# Tuning a minibinder against a YdhG-like protein

The target is a YdhG-like domain-containing protein from Bacteroidota, and the sequence used here may be one domain of it.

Target sequence: MPTNLESFYIQQDEPLRSYFISLRDIILQHDKDITNAWKFNMPFFLYKGKMFCYIWTHKKRQQPFIGFSEGKRMEHPGLTFENRSRIKIMILDAGKELPVNTIKQVLDMAIELVKRDL

Its binding site is formed mainly by strands and loops, where aromatic and other hydrophobic side chains lie among charged ones. The binder is a helical miniprotein of 68 residues.

Starting design: QEEEEDEEDFLEDALEVLKYMSEDNRRKALRLVEKLMEQDDEDGRRIAMKKLVRFLANFFEYDDVYDQ

Predicted starting complex, target first:
């Protein structure tokens, strides 16, 4: 099990390793105020120091996902509760290209909520 | 000394995310915090901290599915 951000990204087997690295880069490049941090033994992303999303591997599907803590306040076809009640996730497919435009749309929504709540 | 600062930062983060939890999960998380605060020694605190971190990680991995 990874113990920090670096180990999370480098300990994955391909294709997940490259996929998570690309995903991290897309999220970080979306806004200069986004940082990546190790929280609760998971990679979280913060906007101006406030946690707003995280990335992980979906256990049943064995695919990457992005989790959005403010999911109840977000509506987008790329987001689903699945079996969750408060968090929505965007399930991804490491065997396909990252859906960059969809990810950017959802990141905009999440960051707007953080800005509103500041 | 640094452990105290790390613990304070962790607890601040944990309290921030309680608002995303169901009432039942919030109560469980707070009970784990209480058990952490009851510990008299470093080993007991380390074990209690691991349980709290595991609970919070499971929440983000699975959410409140079992509380519904």

All structures and outcomes here are computed predictions, untested by experiment.

At the start, binder Phe60 in helix 3 rests against target Phe40, Met42, Phe44, Tyr54 and Ile87. Binder Phe10 and Val17 in helix 1, and Val53 and Leu56 in helix 3, also gather around target Phe40. Binder Asp13 and Glu16 form salt bridges with target Lys39 and Lys50, respectively. Each round makes several mutations in the binder, always starting from the best design so far.

## Round 1: Glu16Asp, Ala57Gly and Phe60Leu

Glu16Asp, Ala57Gly and Phe60Leu give a poorer predicted binder than the start. No reliable pose emerges, so any explanation is inferred from the old contacts. Leucine may underfill the Phe60 site, aspartate may fall short of target Lys50, and glycine tends to loosen a helix.

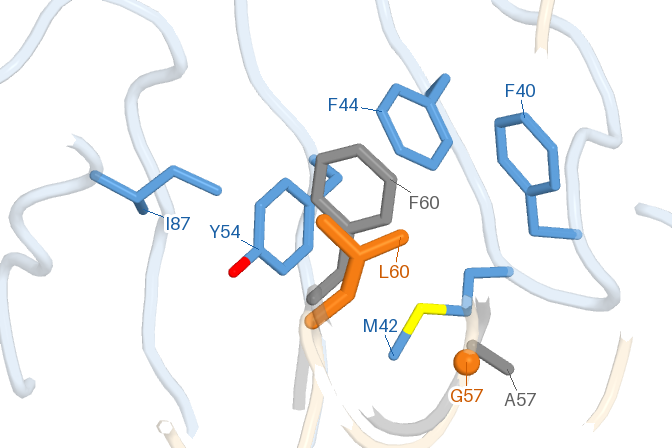
Phe60Leu and Ala57Gly near target Phe40, Met42 and Tyr54, with old side chains gray, new ones orange and target residues blue. Dashes in these pictures mark polar contacts in a single prediction; only those that persist from model to model count as bonds in the text.

## Round 2: Ala57Glu and Phe59Gln

With Ala57Glu and Phe59Gln, the design scores below the start, and its placement is uncertain. Ala57 only grazes target Phe40 and Met42, while Phe59 leans on target Ile87. An acid and an amide may suit these hydrophobic neighbors poorly.

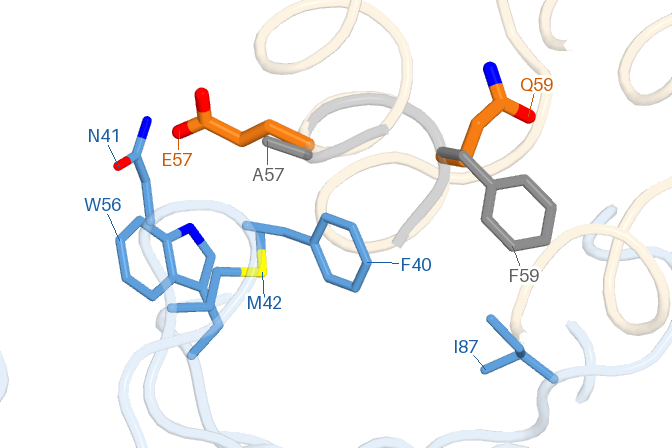
Ala57Glu and Phe59Gln with target Phe40, Met42 and Ile87.

## Round 3: Phe60Ile and Val65Leu

Combining Phe60Ile with Val65Leu also yields a poorer predicted binder, with no dependable pose. Val65 hardly reaches target Asn83, so the extensively packed position 60 is the likelier cause. Isoleucine is hydrophobic but lacks a ring's broad, flat face.

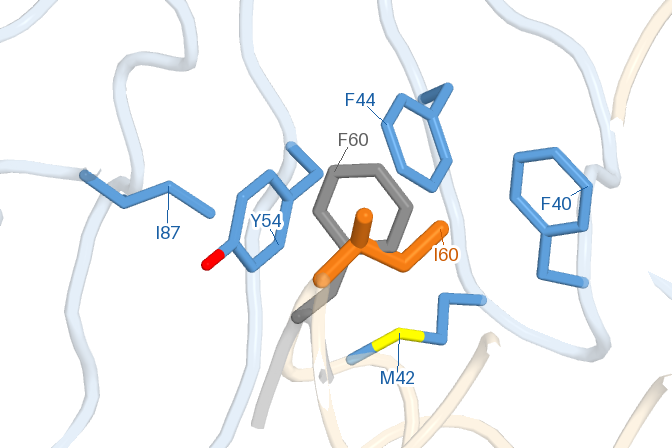
Phe60Ile overlaid on the earlier pose, among target Phe40, Phe44 and Tyr54.

## Round 4: Phe10Asp and Tyr20Glu

The Phe10Asp and Tyr20Glu variant scores below the start and cannot be placed reliably. Phe10 normally covers target Phe40, and Tyr20 lies against target Ser69 and Glu70, hydrogen bonding to the latter. The acids probably sacrifice packing, and Glu20 may repel target Glu70.

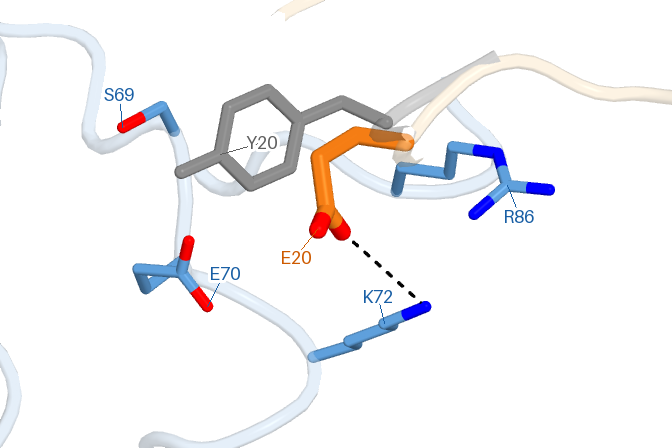
Tyr20Glu beside target Ser69, Glu70 and Arg86.

## Round 5: Glu16Asp and Lys19Met

Glu16Asp and Lys19Met make a far poorer predicted binder, without a trustworthy pose. The shorter acid may lose the salt bridge to target Lys50, while methionine removes a positive charge that just reaches target Glu70. These modest contacts do not fully explain so large a drop.

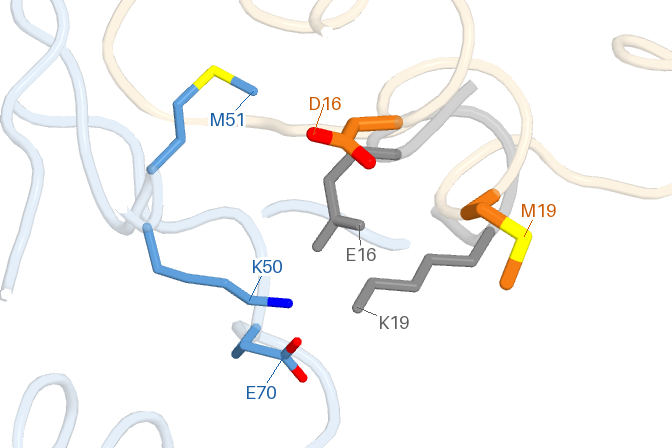
Glu16Asp and Lys19Met overlaid on the earlier pose, near target Lys50, Met51 and Glu70.

## Round 6: Tyr20Ala and Met21Asn

Tyr20Ala with Met21Asn scores below the start, leaving the pose unresolved. Alanine probably gives up most of the packing against target Ser69 and Glu70. Met21 bonds to target Arg86 through its backbone, so the effect of replacing its side chain is less clear.

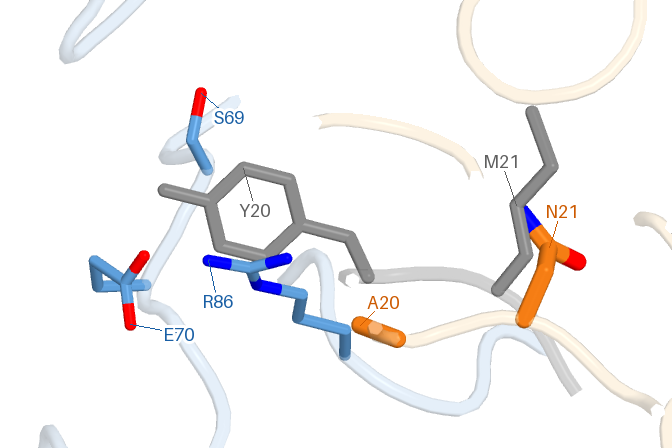
Tyr20Ala and Met21Asn with target Ser69, Glu70 and Arg86.

## Round 7: Tyr20Glu and Phe60His

A far poorer predicted binder results from Tyr20Glu and Phe60His. The new contacts are unknown, but both interface helices may suffer. Glutamate brings a like charge toward target Glu70, and histidine offers the hydrophobic patch a smaller, more polar ring.

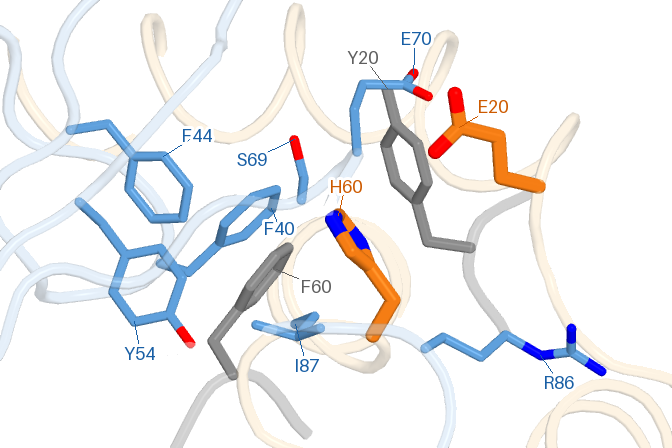
Phe60His and Tyr20Glu overlaid on the earlier pose, with target Phe44, Tyr54 and Glu70.

## Round 8: Ser22Asp and Gln68Trp

Ser22Asp and Gln68Trp score about level with the start, which remains the best design so far. Position 22 trades a glancing contact with target Arg86 for one with Ser85, and position 68 has no lasting contact before or after. Binder Tyr20 loses its hydrogen bond to target Glu70, suggesting that this bond is dispensable.

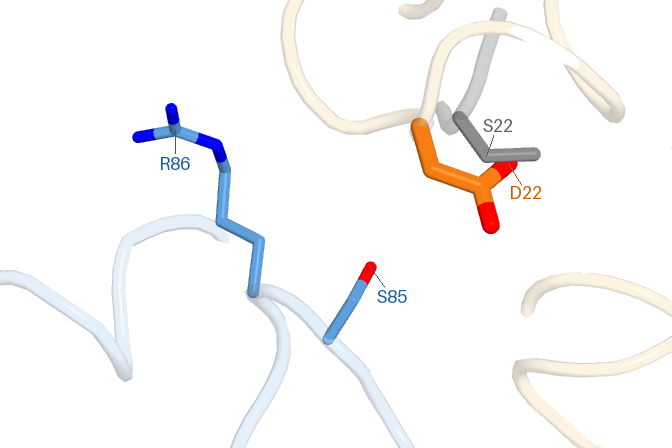
Ser22Asp beside target Ser85 and Arg86.

## Round 9: Tyr20Leu and Ala57Lys

Tyr20Leu and Ala57Lys produce a better predicted binder, and both are carried forward. Leu20 leaves target Glu70 but packs against Ser69 and Arg86. Lys57 lies along target Met42 and Trp56, its long hydrocarbon stem apparently covering surface that alanine cannot. Binder Glu61 and Asp64 also gain hydrogen bonds to target Trp56 and Ser85, respectively. Either mutation could account for the gain.

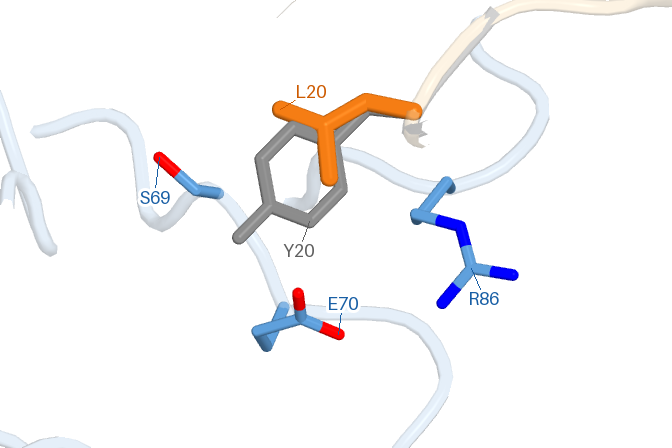
Tyr20Leu with target Ser69, Glu70 and Arg86.

## Round 10: Asp13Arg, Val53Trp, Lys57Met and Tyr62Ser

Together, Asp13Arg, Val53Trp, Lys57Met and Tyr62Ser score far below the round 9 design, and no convincing pose is found. Arginine reverses the charge paired with target Lys39, and tryptophan may crowd target Phe40. The Lys57 amine also goes, as does the Tyr62 side chain that meets target Lys59. These possible costs cannot be separated.

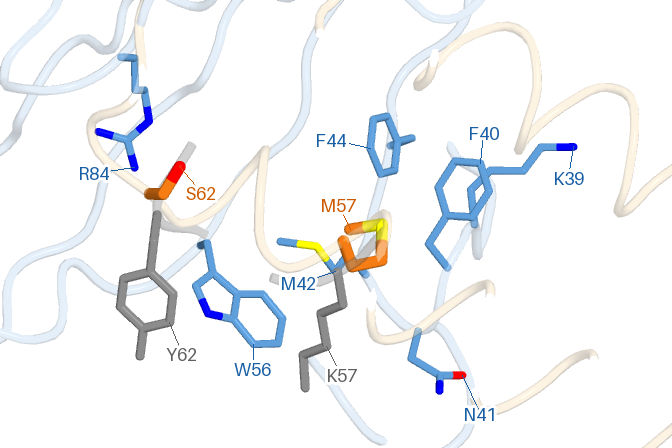
Lys57Met and Tyr62Ser overlaid on the earlier pose, with target Met42, Trp56 and Arg84.

## Round 11: Asp13Glu, Phe60Met, Glu61Asp and Asp64Gln

The variant carrying Asp13Glu, Phe60Met, Glu61Asp and Asp64Gln is a far poorer predicted binder, of uncertain placement. It loses the central ring and changes the reach of side chains bonded to target Lys39, Trp56 and Ser85. Polar bonds depend on geometry, so even substitutions that preserve charge may disrupt them.

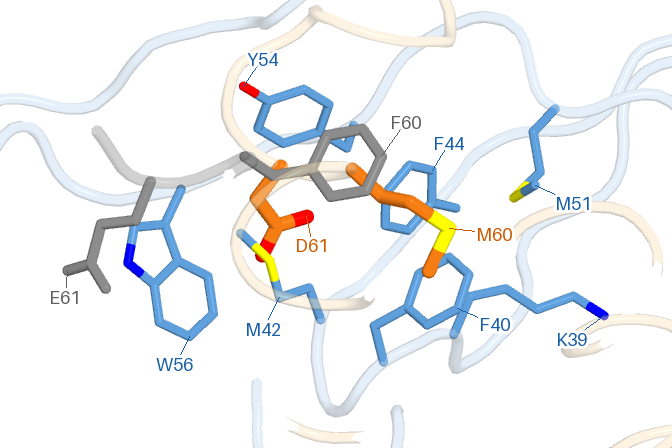
Phe60Met and Glu61Asp overlaid on the earlier pose, near target Phe44, Tyr54 and Trp56.

## Round 12: Phe59Met and Phe60Glu

Phe59Met and Phe60Glu score far below the best design so far, with no reliable pose. Both of these rings normally lie against target Ile87. Burying glutamate among the hydrophobic neighbors of position 60 is likely to be especially costly, because a charge must shed its surrounding water.

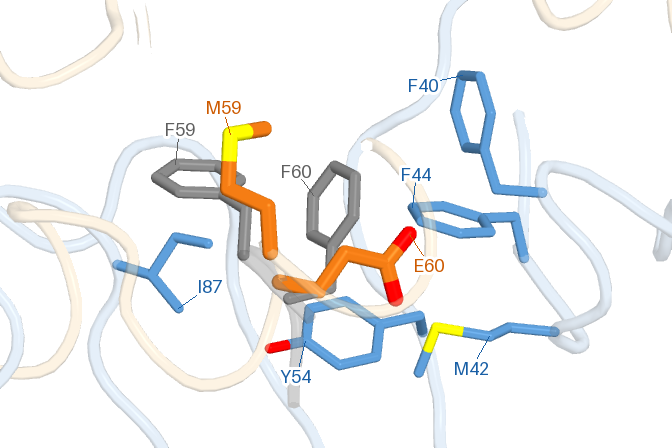
Phe60Glu and Phe59Met overlaid on the earlier pose, among target Phe40, Phe44 and Ile87.

## Round 13: Lys19Arg and Glu61Leu

With Lys19Arg and Glu61Leu, the design scores above that of round 9 and replaces it. Leu61 gives up a hydrogen bond to target Trp56 but packs against both Trp56 and Met42, plausibly a better match for this hydrophobic surface. Where Lys19 only brushes target Arg86, Arg19 forms a salt bridge with target Glu70, though the like charge of Arg86 is close. The binder's N-terminus gains contacts with target Thr3 and Asn4, while binder Asp64 loses its hydrogen bond.

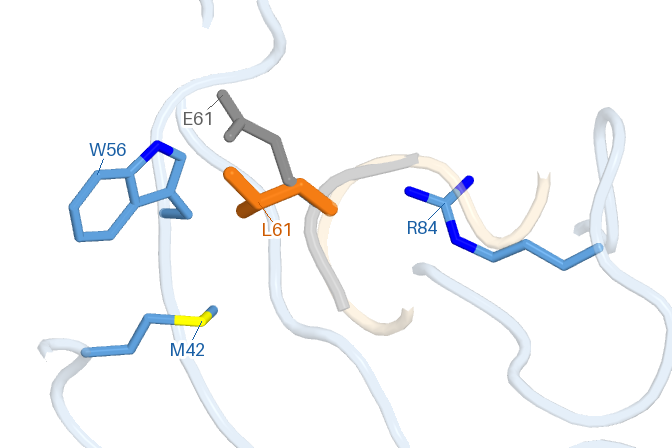
Glu61Leu with target Met42, Trp56 and Arg84.

## Round 14: Glu3Asp, Ala14Pro, Val17Ala and Arg19Gly

Glu3Asp, Ala14Pro, Val17Ala and Arg19Gly give a far poorer predicted binder that has no clear pose. Proline and glycine may destabilize helix 1, which borders target Phe40, and glycine cannot keep the salt bridge to target Glu70. Shortening Glu3 could also disturb its packing against target Asn4.

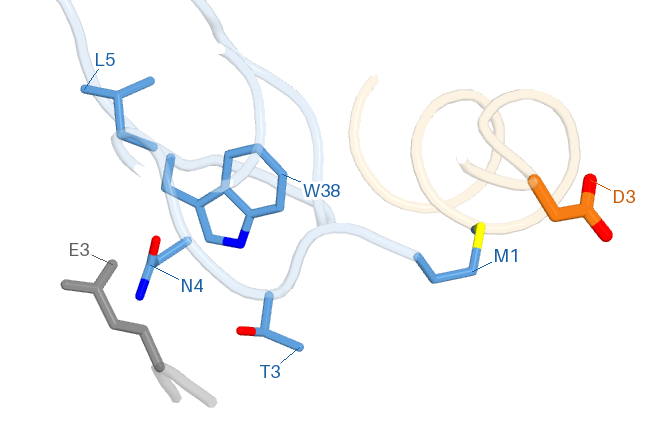
Glu3Asp overlaid on the earlier pose, near target Thr3, Asn4 and Trp38.

## Round 15: Leu56Val and Phe60Tyr

Leu56Val and Phe60Tyr score above the round 13 design, and both are kept. Val56 still meets target Phe40. Tyr60 drops that contact here but retains target Met42, Phe44, Tyr54 and Ile87, suggesting that the site accepts either six-membered ring. Binder Arg19 loses its salt bridge, and the contacts leave the improvement unexplained.

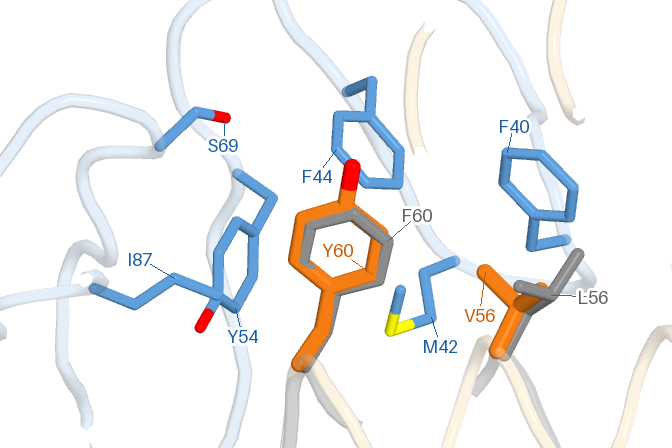
Phe60Tyr and Leu56Val among target Phe40, Phe44, Tyr54 and Ile87.

## Round 16: Glu5Asp, Leu61Gln and Asp63Thr

Introducing Glu5Asp, Leu61Gln and Asp63Thr makes a far poorer predicted binder. Position 5 loses a salt bridge to target Lys39, and binder positions 63 and 57 lose hydrogen bonds to the target backbone at Arg84 and Asn41, respectively. Gln61 keeps leucine's contacts, though with a more polar side chain. The lost bonds suggest that the flanking loops help secure the interface.

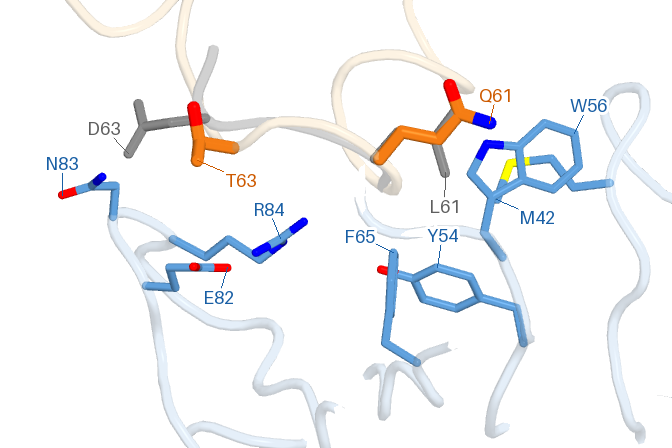
Leu61Gln and Asp63Thr with target Met42, Trp56, Asn83 and Arg84.

## Round 17: Phe10Leu, Ala14Ser and Glu38Lys

Phe10Leu, Ala14Ser and Glu38Lys yield a better predicted binder, which becomes the best design so far. Leu10 preserves packing against target Phe40, Ser14 touches that ring less than alanine does, and binder position 38 has no stable contact either way. The gain may be indirect: binder Glu5 now rests against target Lys39 and bonds to the Phe40 backbone, and binder Arg19 recovers its salt bridge.

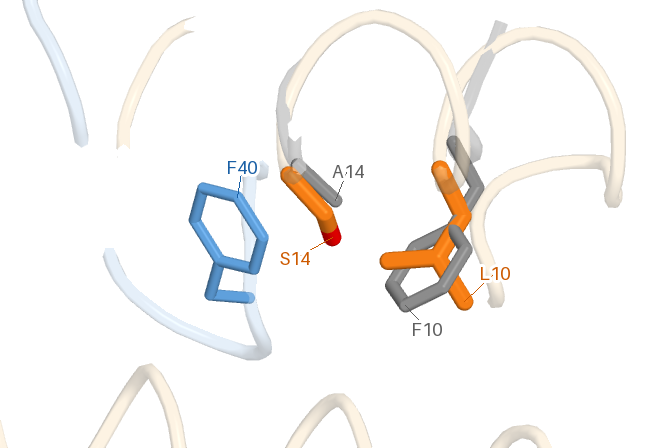
Phe10Leu and Ala14Ser beside target Phe40.

## Round 18: Glu12Ala, Val17Ala, Leu18Ala and Met49Tyr

Glu12Ala, Val17Ala, Leu18Ala and Met49Tyr score above the round 17 design and are retained. None of the new side chains contacts the target consistently. Position 17 loses its packing against target Phe40, while binder Glu16 gains packing against target Met51, which does little to explain the result. Val17Ala, also present in round 14, is evidently tolerated in this setting.

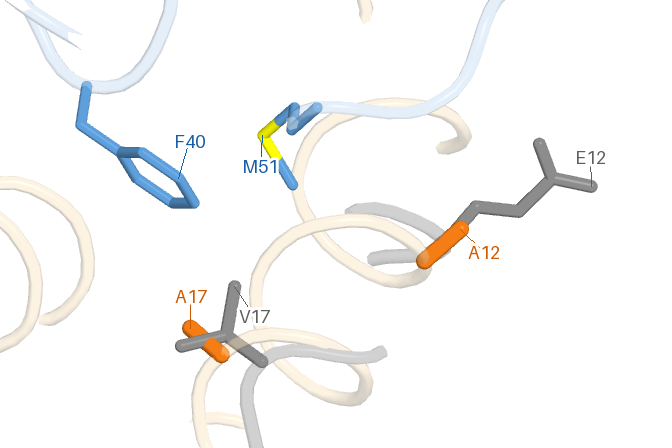
Val17Ala and Glu12Ala with target Phe40 and Met51.

## The resulting design

The round 18 design is the best overall and a far better predicted binder than the start. It carries the mutations of rounds 9, 13, 15, 17 and 18, and its interface is modelled with confidence.

Final design: QEEEEDEEDLLADSLEAARLMSEDNRRKALRLVEKLMKQDDEDGRRIAYKKLVRFVKNFYLYDDVYDQ

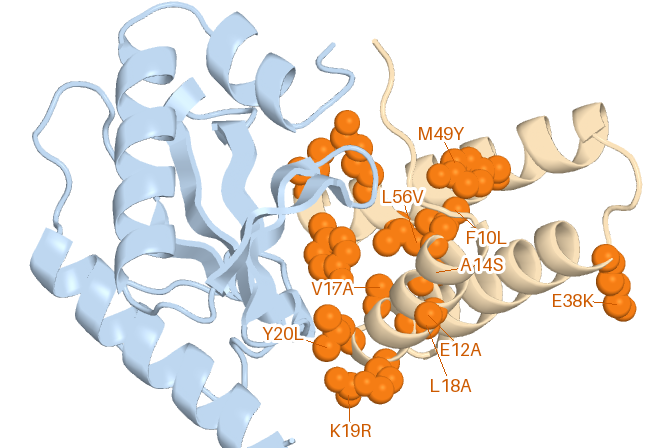
The whole final complex, with the target pale blue, the binder pale orange and side chains that differ from the start as orange spheres.

## What this target wants from a binder

The predictions favor phenylalanine or tyrosine at binder position 60, facing target Phe40, Met42, Phe44, Tyr54 and Ile87. Around it they favor hydrophobic packing: binder Leu10, Val53 and Val56 on target Phe40, binder Phe59 on target Ile87, and binder Leu61 and the stem of Lys57 on target Met42 and Trp56. Leucine also suits binder position 20, beside target Ser69.

At the rim, the favored design pairs binder Glu5 and Asp13 with target Lys39, and binder Arg19 with target Glu70. It keeps glutamate at position 16, while binder Asp63 and the N-terminal backbone make hydrogen bonds to the target.

The predictions argue against aliphatic, histidine or acidic replacements at position 60, acids at positions 10, 20 and 57, shortened interface glutamates, charge reversal at position 13, and proline or glycine in the contacting helices. Because every round changes several residues, these preferences are patterns across variants, and none is established by a single mutation.